Engineer: This site mixes exposed aromatic rings with charged side chains, all on loops. A binder has to cover greasy surface without leaving nearby charges stranded away from water. The target is a pentapeptide repeat-containing protein from Sphingobacteriaceae, possibly just one domain of it.

Target sequence: MKILFATDNVLELPFTTLIGSNLNGLNLHRAIFEGIDIHGATFINSDLRGAFMANANAAACDFGGASLITAYFMNALLNKANLQNTKAFFCNFNKADLSQANLNNADIHGADFTETTLLGTIMTCCNIDGVNFKDAVYDKFTVWPVEFDPISAGCIKID

Starting binder, a 78-residue minibinder: MSFFEVLSEEEVQKMIKNAEKIEDIAEKDPDLKKKMEELIKILKLFMEGTAKPSEAPKLANKARELYIDLIEKVKEKQ

Co-folded model of the target and the binder:
């Protein structure tokens, strides 16, 4: 199995599929996963800075502790993903499905969360400043940081 | 595929907006200031439609590398 990079580099792996694969602790800087099904893969403590994840199926992936700085997750499936303790500054989650994902202790400063689905999402981030939440959708199960007002931030609550 | 080979107008606008947020910090460090100036120069080529098609993938790649490095380095100074 090959992982392609925007730098024209290639990482060859002994896997037949990336689904459920162990990609922990790897240098995946600007790796290309656009439109690929990688659900259940683990990226614990991996370097994913500037990685291209747009339209990927990353459901139930474990990104715990990963660097996601400026990564592209537009339209990605991230339902039930573990994003705890990530560095996701200026990460682009536009239109991503983060239902039931866990962002506890994530640093999402300046990230784009416009039009995201945040149903039942744990949003107890350690830094939520400068995030664009316009038209992000949440429900009564979504957990926000203390004193954060999602409606004032532009989120839409659904019952 | 095509997303990472060029810079879209949306991405250029987003990069400019985010670069403005860190300009004050970048101006205080000569190396970051130089990277910022190079990034802005490349972004301007895409905004004006003057990037040569044969050079566009290389320029887009360079812009994204500069952008990632600037964001990370400025965040480390905060």
């Amino acid at each position: 199995m090959k992982i392609l990079f925007a730098t024209d580099n290639v990482l060859e792996l002994p896997f037949t599929t990336l689904i459920g694969s162990n990609l922990n602790g790897l240098n995946l800087h600007r790796a290309i996963f656009e439109g690929i099904d990688i659900h259940g893969a683990t990226f614990i403590n991996s370097d994913l800075r500037g990685a291209f994840m747009a339209n990927a199926n990353a459901a139930a992936c474990d990104f715990g502790g990963a660097s996601l700085i400026t990564a592209y997750f537009m339209n990605a499936l991230l339902n039930k993903a573990n994003l705890q303790n990530t560095k996701a500054f200026f990460c682009n989650f536009n239109k991503a499905d983060l239902s039931q994902a866990n962002l506890n202790n994530a640093d999402i400063h300046g990230a784009d969360f416009t039009e995201t689905t945040l149903l039942g999402t744990i949003m107890t981030c350690c830094n939520i400043d400068g995030v664009n939440f316009k038209d992000a959708v949440y429900d009564k199960f979504t957990v926000w940081p203390v004193e954060f007002d999602p409606i004032s931030a532009g989120c839409i609550k659904i019952d | 595929m095509s997303f990472f080979e060029v810079l879209s107008e949306e991405e250029v606008q987003k990069m400019i907006k985010n670069a403005e947020k860190i300009e004050d910090i970048a101006e205080k460090d000569p190396d970051l200031k130089k990277k910022m100036e190079e990034l802005i120069k490349i972004l301007k080529l895409f905004m004006e439609g003057t990037a040569k098609p044969s050079e566009a993938p290389k320029l887009a790649n360079k812009a994204r590398e500069l952008y990632i490095d600037l964001i990370e380095k400025v965040k480390e100074k905060q």

How do they meet?

Analyst: Every structure and binding effect here is computed, so however believable, none is a measurement. The binder's opening loop and helix 1 face the target's F52, Y72, M74 and F90, while helix 3 passes its R30, R49, T70 and F89. Each trial is compared with the parent sequence, the best design so far.

Engineer: What does N18→H do, in helix 1?

Analyst: The modelled interface deteriorates. The binder's N18 rests against the target's F90, but the histidine variant has no reliable pose. The ring may be harder to fit than the small amide, though that is a guess.

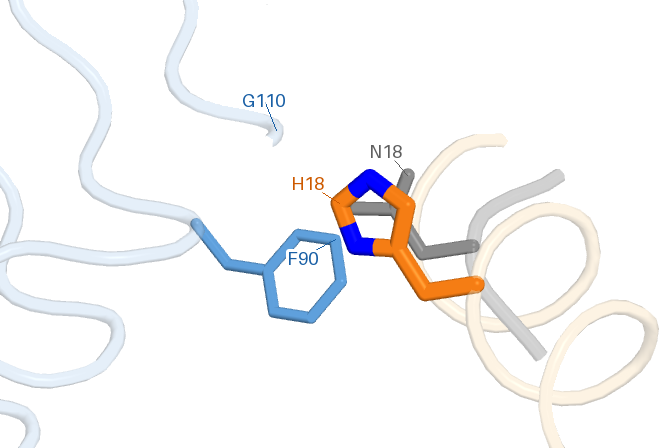
N18→H beside the target's F90 and G110, with the old side chain gray, the new one orange and target residues blue. Throughout, dashed lines are the polar contacts of just the one model drawn; only those that persist from model to model count as bonds in the text.

Engineer: What about F3→Y, E65→M and E72→L together?

Analyst: They score far below the parent sequence, and the binder cannot be placed with confidence. Its F3 normally lies on the target's F52, Y72 and M74, while E65 and E72 form salt bridges with the target's R30 and R49. Removing both acids plausibly leaves those arginines without partners, but the added hydroxyl at position 3 could also matter.

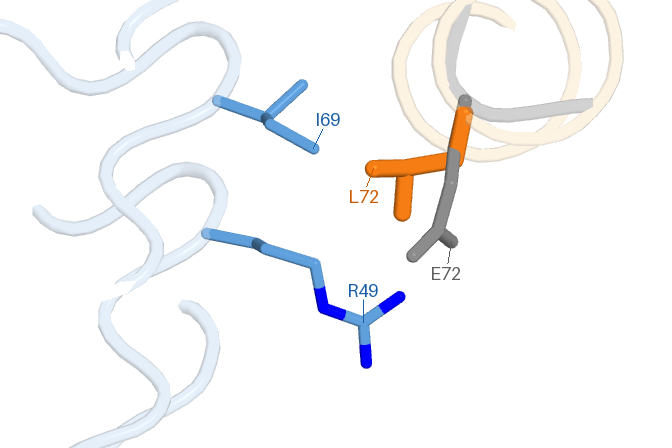
E72→L near the target's R49 and I69, with the variant laid onto the parent's pose.

Engineer: And F3→L with N61→W and I71→V?

Analyst: That set is predicted to be strongly deleterious, again with an uncertain pose. Leucine removes the ring from the target's aromatic patch, bulky tryptophan replaces a hydrogen-bond partner of the target's R30, and valine shortens a side chain touching its T70 and F90. No single mutation can take the blame.

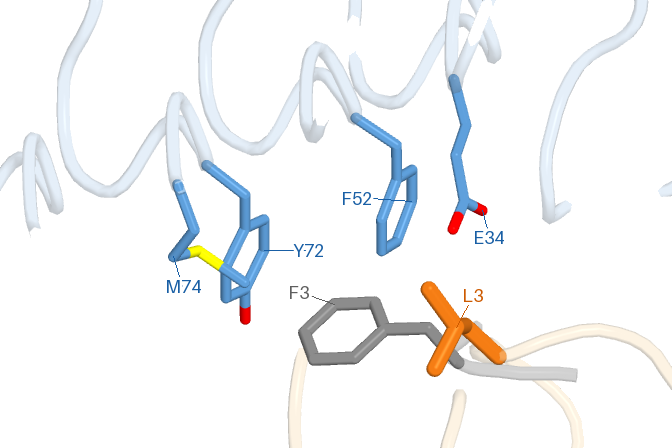
F3→L overlaid on the parent's pose, among the target's E34, F52, Y72 and M74.

Engineer: How does M15→Y fare, in helix 1?

Analyst: The modelled interface deteriorates sharply, and no trustworthy pose emerges. The binder's M15 only grazes the target's Y72, so its contacts explain little. A rigid ring might disturb the binder's own packing.

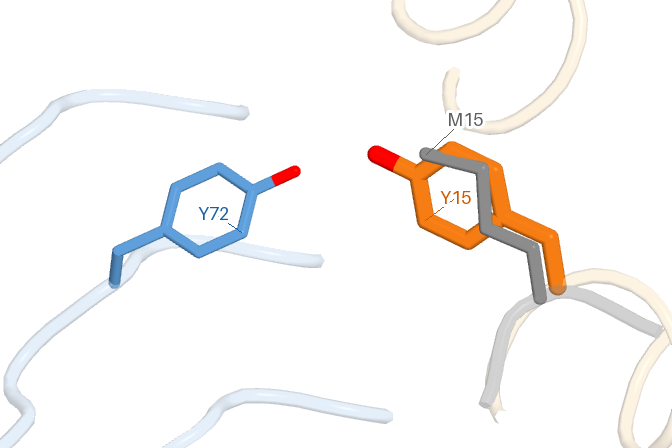
M15→Y near the target's Y72, with the variant superimposed on the parent's pose.

Engineer: What happens with F4→Y, in the opening loop?

Analyst: It is predicted to be neutral. Either ring packs against the target's I32 and F52, so the hydroxyl seems tolerated without adding anything. The parent sequence stays the same.

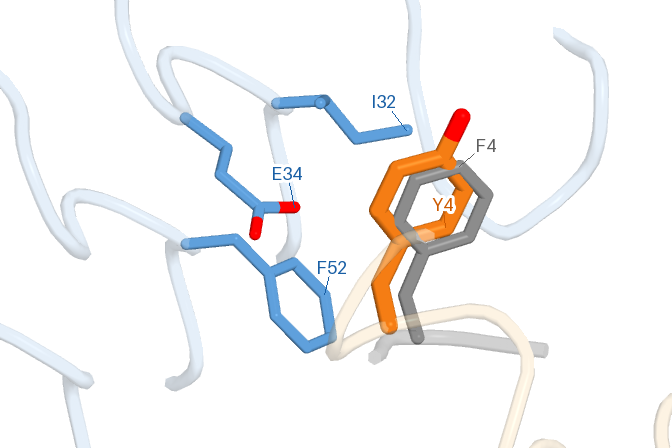
F4→Y beside the target's I32, E34 and F52.

Engineer: Suppose F4→I comes with I68→F and K75→L.

Analyst: The variant scores far below the parent sequence, with no dependable pose. The binder's I68 sits among the target's H29, R30, R49, G50 and T70, where phenylalanine could be too large. But position 4 also loses its ring, and position 75 can no longer form its salt bridge to the target's D107, so the cause is unresolved.

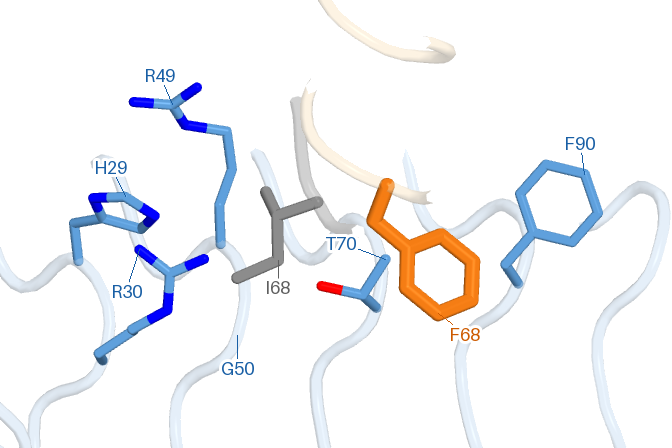
I68→F with the target's H29, R30, R49, G50, T70 and F90.

Engineer: What does N18→M give?

Analyst: A strongly deleterious prediction, with the binder's placement in doubt. Methionine might seem a natural partner for the target's F90, yet it fails to improve on asparagine, as histidine does. Both are larger, which suggests limited room.

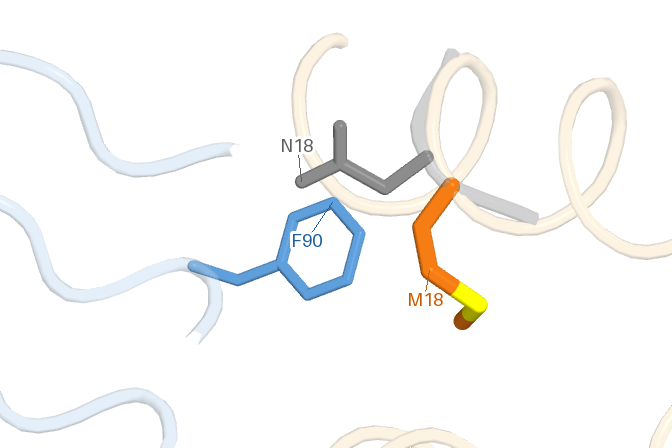
N18→M next to the target's F90, with the variant laid onto the parent's pose.

Engineer: How about F4→Y, M47→R and I71→V?

Analyst: The modelled interface improves, and all three enter the parent sequence. The binder's Y4 keeps the same partners, and position 47, in helix 2, has no lasting target contact either way. V71 touches the target's I69 and F89 as well as T70 and F90, perhaps because a smaller side chain lets helix 3 settle closer. Since F4→Y alone is neutral, the other two are likelier contributors, but neither is isolated.

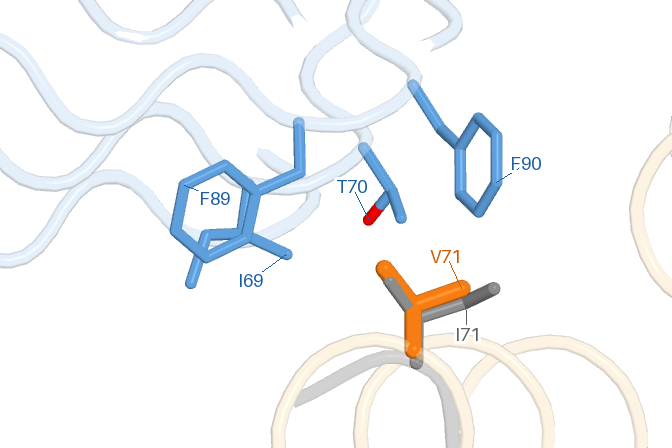
I71→V among the target's I69, T70, F89 and F90.

Engineer: And K75→M, near the end of helix 3?

Analyst: It is predicted to be strongly beneficial and is carried forward. Lysine packs on the target's F89 and pairs with its D107. Methionine gives up that salt bridge, keeps F89 and reaches the target's H109. Elsewhere, the binder's Y4 gains contact with the target's A6, and its R64 with the target's R30. An exposed salt bridge often earns little, so an uncharged, flexible chain against these rings is plausibly the better trade.

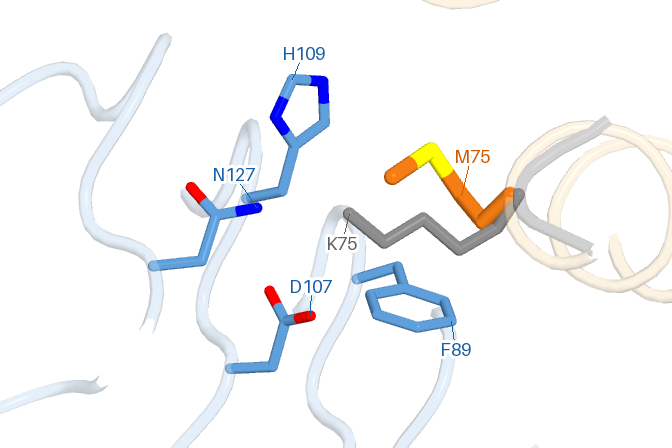
K75→M with the target's F89, D107, H109 and N127.

Engineer: What does N61→D do, earlier in that helix?

Analyst: It scores about level with the parent sequence and is not kept. The hydrogen bond to the target's R30 becomes a salt bridge, while the binder's K21 loses the contact it has with the target's F90 in the parent. The binder's E65 already pairs with R30, so another acid may add little.

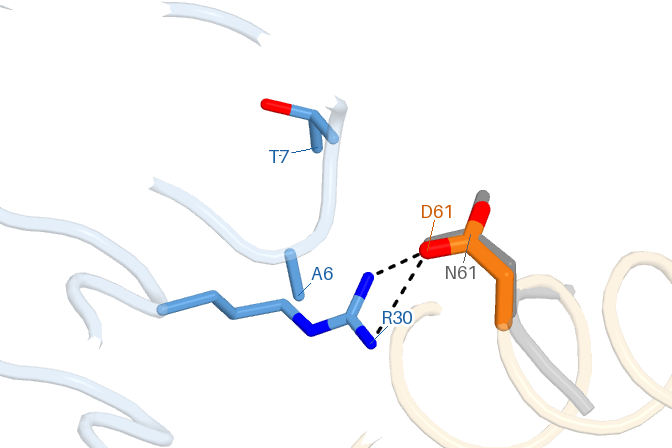
N61→D near the target's A6, T7 and R30.

Engineer: What about I68→E, in the middle of helix 3?

Analyst: The modelled interface deteriorates. Glutamate forms a hydrogen bond to the target's H29 and a salt bridge to its R49, and touches T70, but loses isoleucine's packing on R30 and G50. The binder's Y4, E11 and K21 also lose packing, although its R64 gains some on the target's Y72. The new polar bonds probably fail to repay the cost of taking a charge out of water.

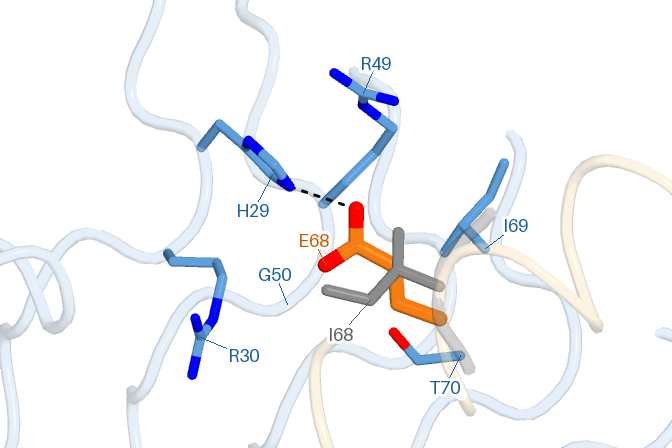
I68→E among the target's H29, R30, R49, G50, I69 and T70.

Engineer: How do V6→T, E23→K and Y67→H fare?

Analyst: Together they score below the parent sequence. Binder positions 6 and 23 make no consistent target contact, and position 67 touches the target's T70 with either ring. Histidine offers less surface, but the contacts do not explain the decline.

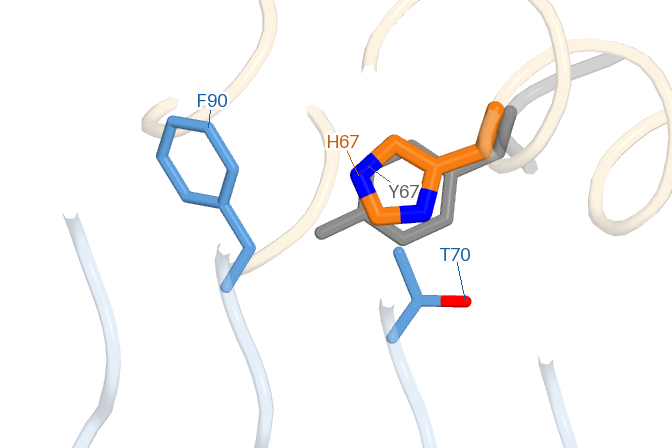
Y67→H beside the target's T70 and F90.

Engineer: And N18→H with M36→R and R64→H?

Analyst: The combination is predicted to be deleterious. H18 touches the target's F90 here, but the binder's K21 and I22 both lose that ring. Position 36 stays off the interface. H64 packs on the target's R30, F52 and Y72 and relieves the like-charge approach to R30, yet lacks arginine's hydrogen bond to Y72. N18→H is already unfavorable alone in the starting binder, so the role of R64→H is uncertain.

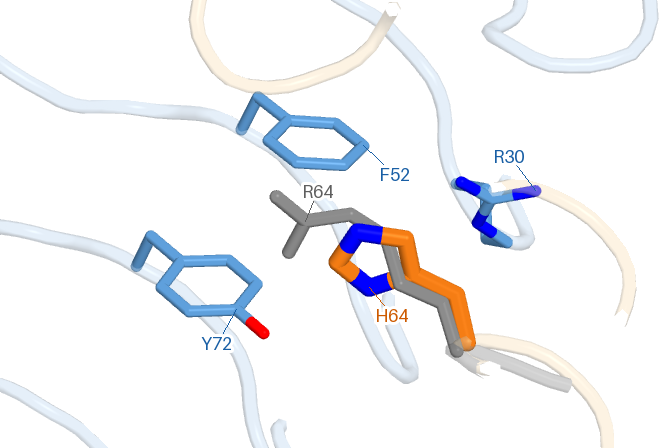
R64→H with the target's R30, F52 and Y72.

Engineer: What comes of E65→D, Y67→H and L70→I?

Analyst: The modelled interface deteriorates greatly. In the parent sequence, the binder's E65 both pairs with the target's R30 and hydrogen-bonds to its H29, whereas the shorter aspartate keeps only R30. H67 still meets the target's T70, and binder position 70 has no stable target contact. The binder's N61 and I68 gain contacts while its Y4 and K21 lose some. Reach at position 65 may matter, though Y67→H now appears in two unfavorable sets.

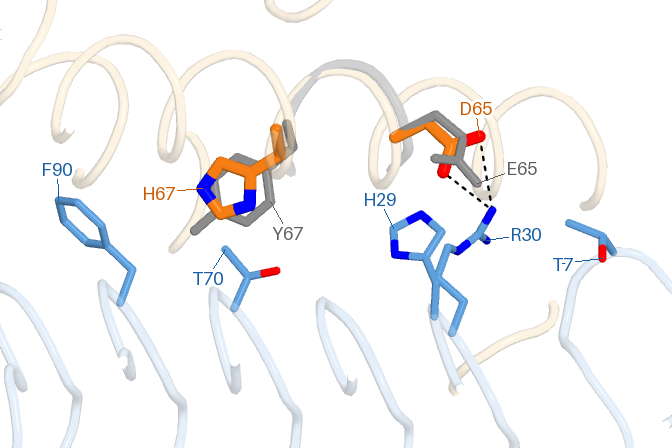
E65→D and Y67→H near the target's T7, H29, R30, T70 and F90.

Engineer: What about E37→K, V71→I and M75→K?

Analyst: The result scores far below the parent sequence. Binder position 37 stays away from the target, and the other two mutations restore starting residues. I71 loses the target's F89, and K75 loses its H109 without regaining the bridge to D107. The binder's K21 and R64 also lose packing. This fits the earlier gains, without separating the three effects.

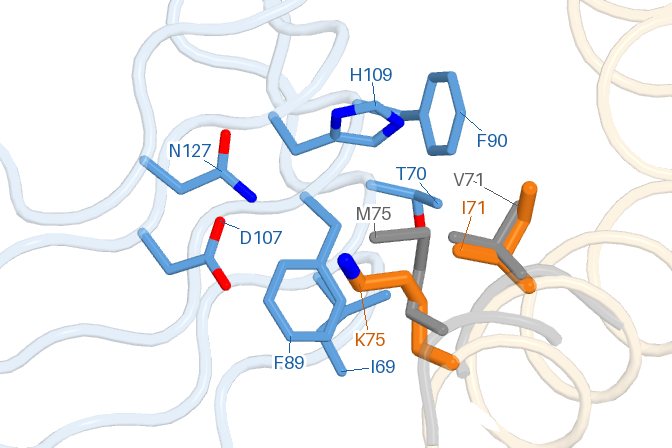
V71→I and M75→K with the target's I69, T70, F89, F90, D107, H109 and N127.

Engineer: And S2→H, K14→F and E72→D?

Analyst: They are predicted to be strongly deleterious. Binder position 2 loses a faint touch on the target's E34. F14 packs on the target's F90 and D112, but cannot replace lysine's salt bridge to that acid. D72 still pairs with the target's R49 but no longer reaches its I69. The binder's R64 and E65 also lose their hydrogen bonds. Putting a greasy ring against an unpaired acid is one plausible cost among several.

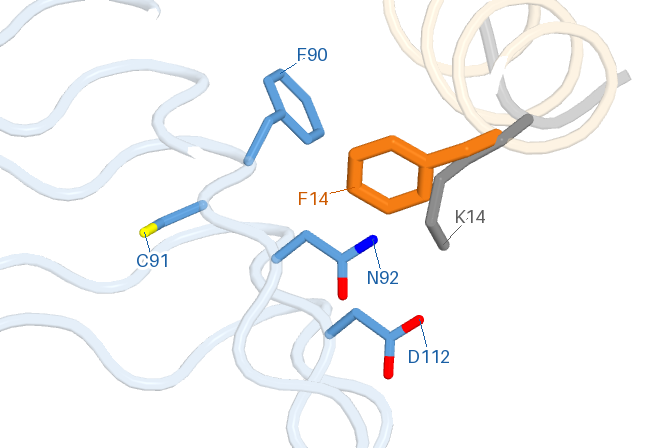
K14→F beside the target's F90, C91, N92 and D112.

Engineer: What does I22→Q do, in helix 1?

Analyst: The modelled interface deteriorates steeply. The binder's I22 packs against the target's F90, which glutamine scarcely reaches. The binder's K21 loses F90 too, and its Y4 loses the target's A6. A branched hydrophobic side chain seems to help seat this helix against the ring.

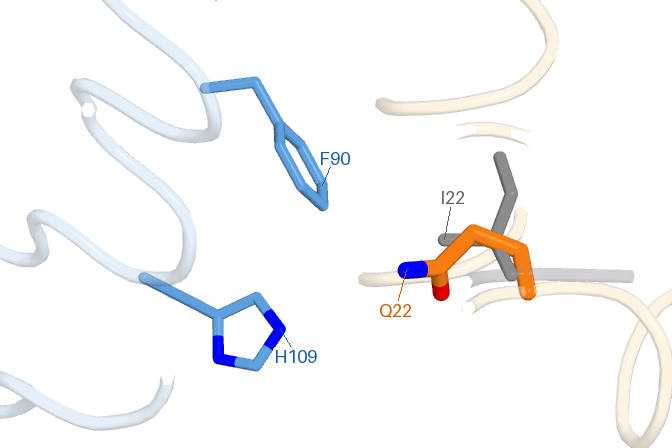
I22→Q near the target's F90 and H109.

Engineer: Which design comes out best overall?

Analyst: The one carrying F4→Y, M47→R, I71→V and K75→M. It scores far above the starting binder, with a confidently modelled interface.

Final sequence: MSFYEVLSEEEVQKMIKNAEKIEDIAEKDPDLKKKMEELIKILKLFREGTAKPSEAPKLANKARELYIDLVEKVMEKQ

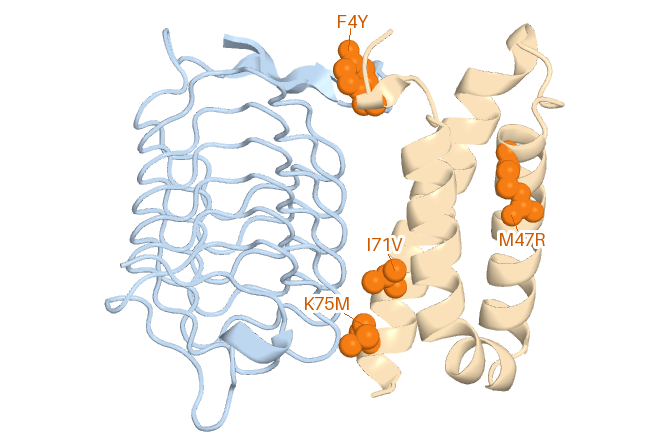
The final complex, with the target pale blue, the binder pale orange and the side chains that differ from the start as orange spheres.

Engineer: So what does this target want from a binder?

Analyst: The predictions favor close hydrophobic packing: methionine at binder position 75 against the target's F89 and H109, isoleucine at 22 against F90, and isoleucine at 68 between the target's R30 and R49. On less direct evidence, they favor valine at 71 and rings at 3 and 4 over the target's F52, with phenylalanine or tyrosine serving at 4.

Around that packing, the best model keeps the binder's K14 on the target's D112, E65 on H29 and R30, E72 on R49, and E11 and R64 on Y72. The changes to these residues all come within combinations, and E11 is never varied, so their individual worth is uncertain. Position 61 accepts asparagine or aspartate.

The predictions argue against enlarging the binder's N18, putting tyrosine at 15, or placing glutamine at 22 or glutamate at 68. A possible salt bridge is not enough reason to choose a charged residue here, since the uncharged side chain scores higher at both 68 and 75.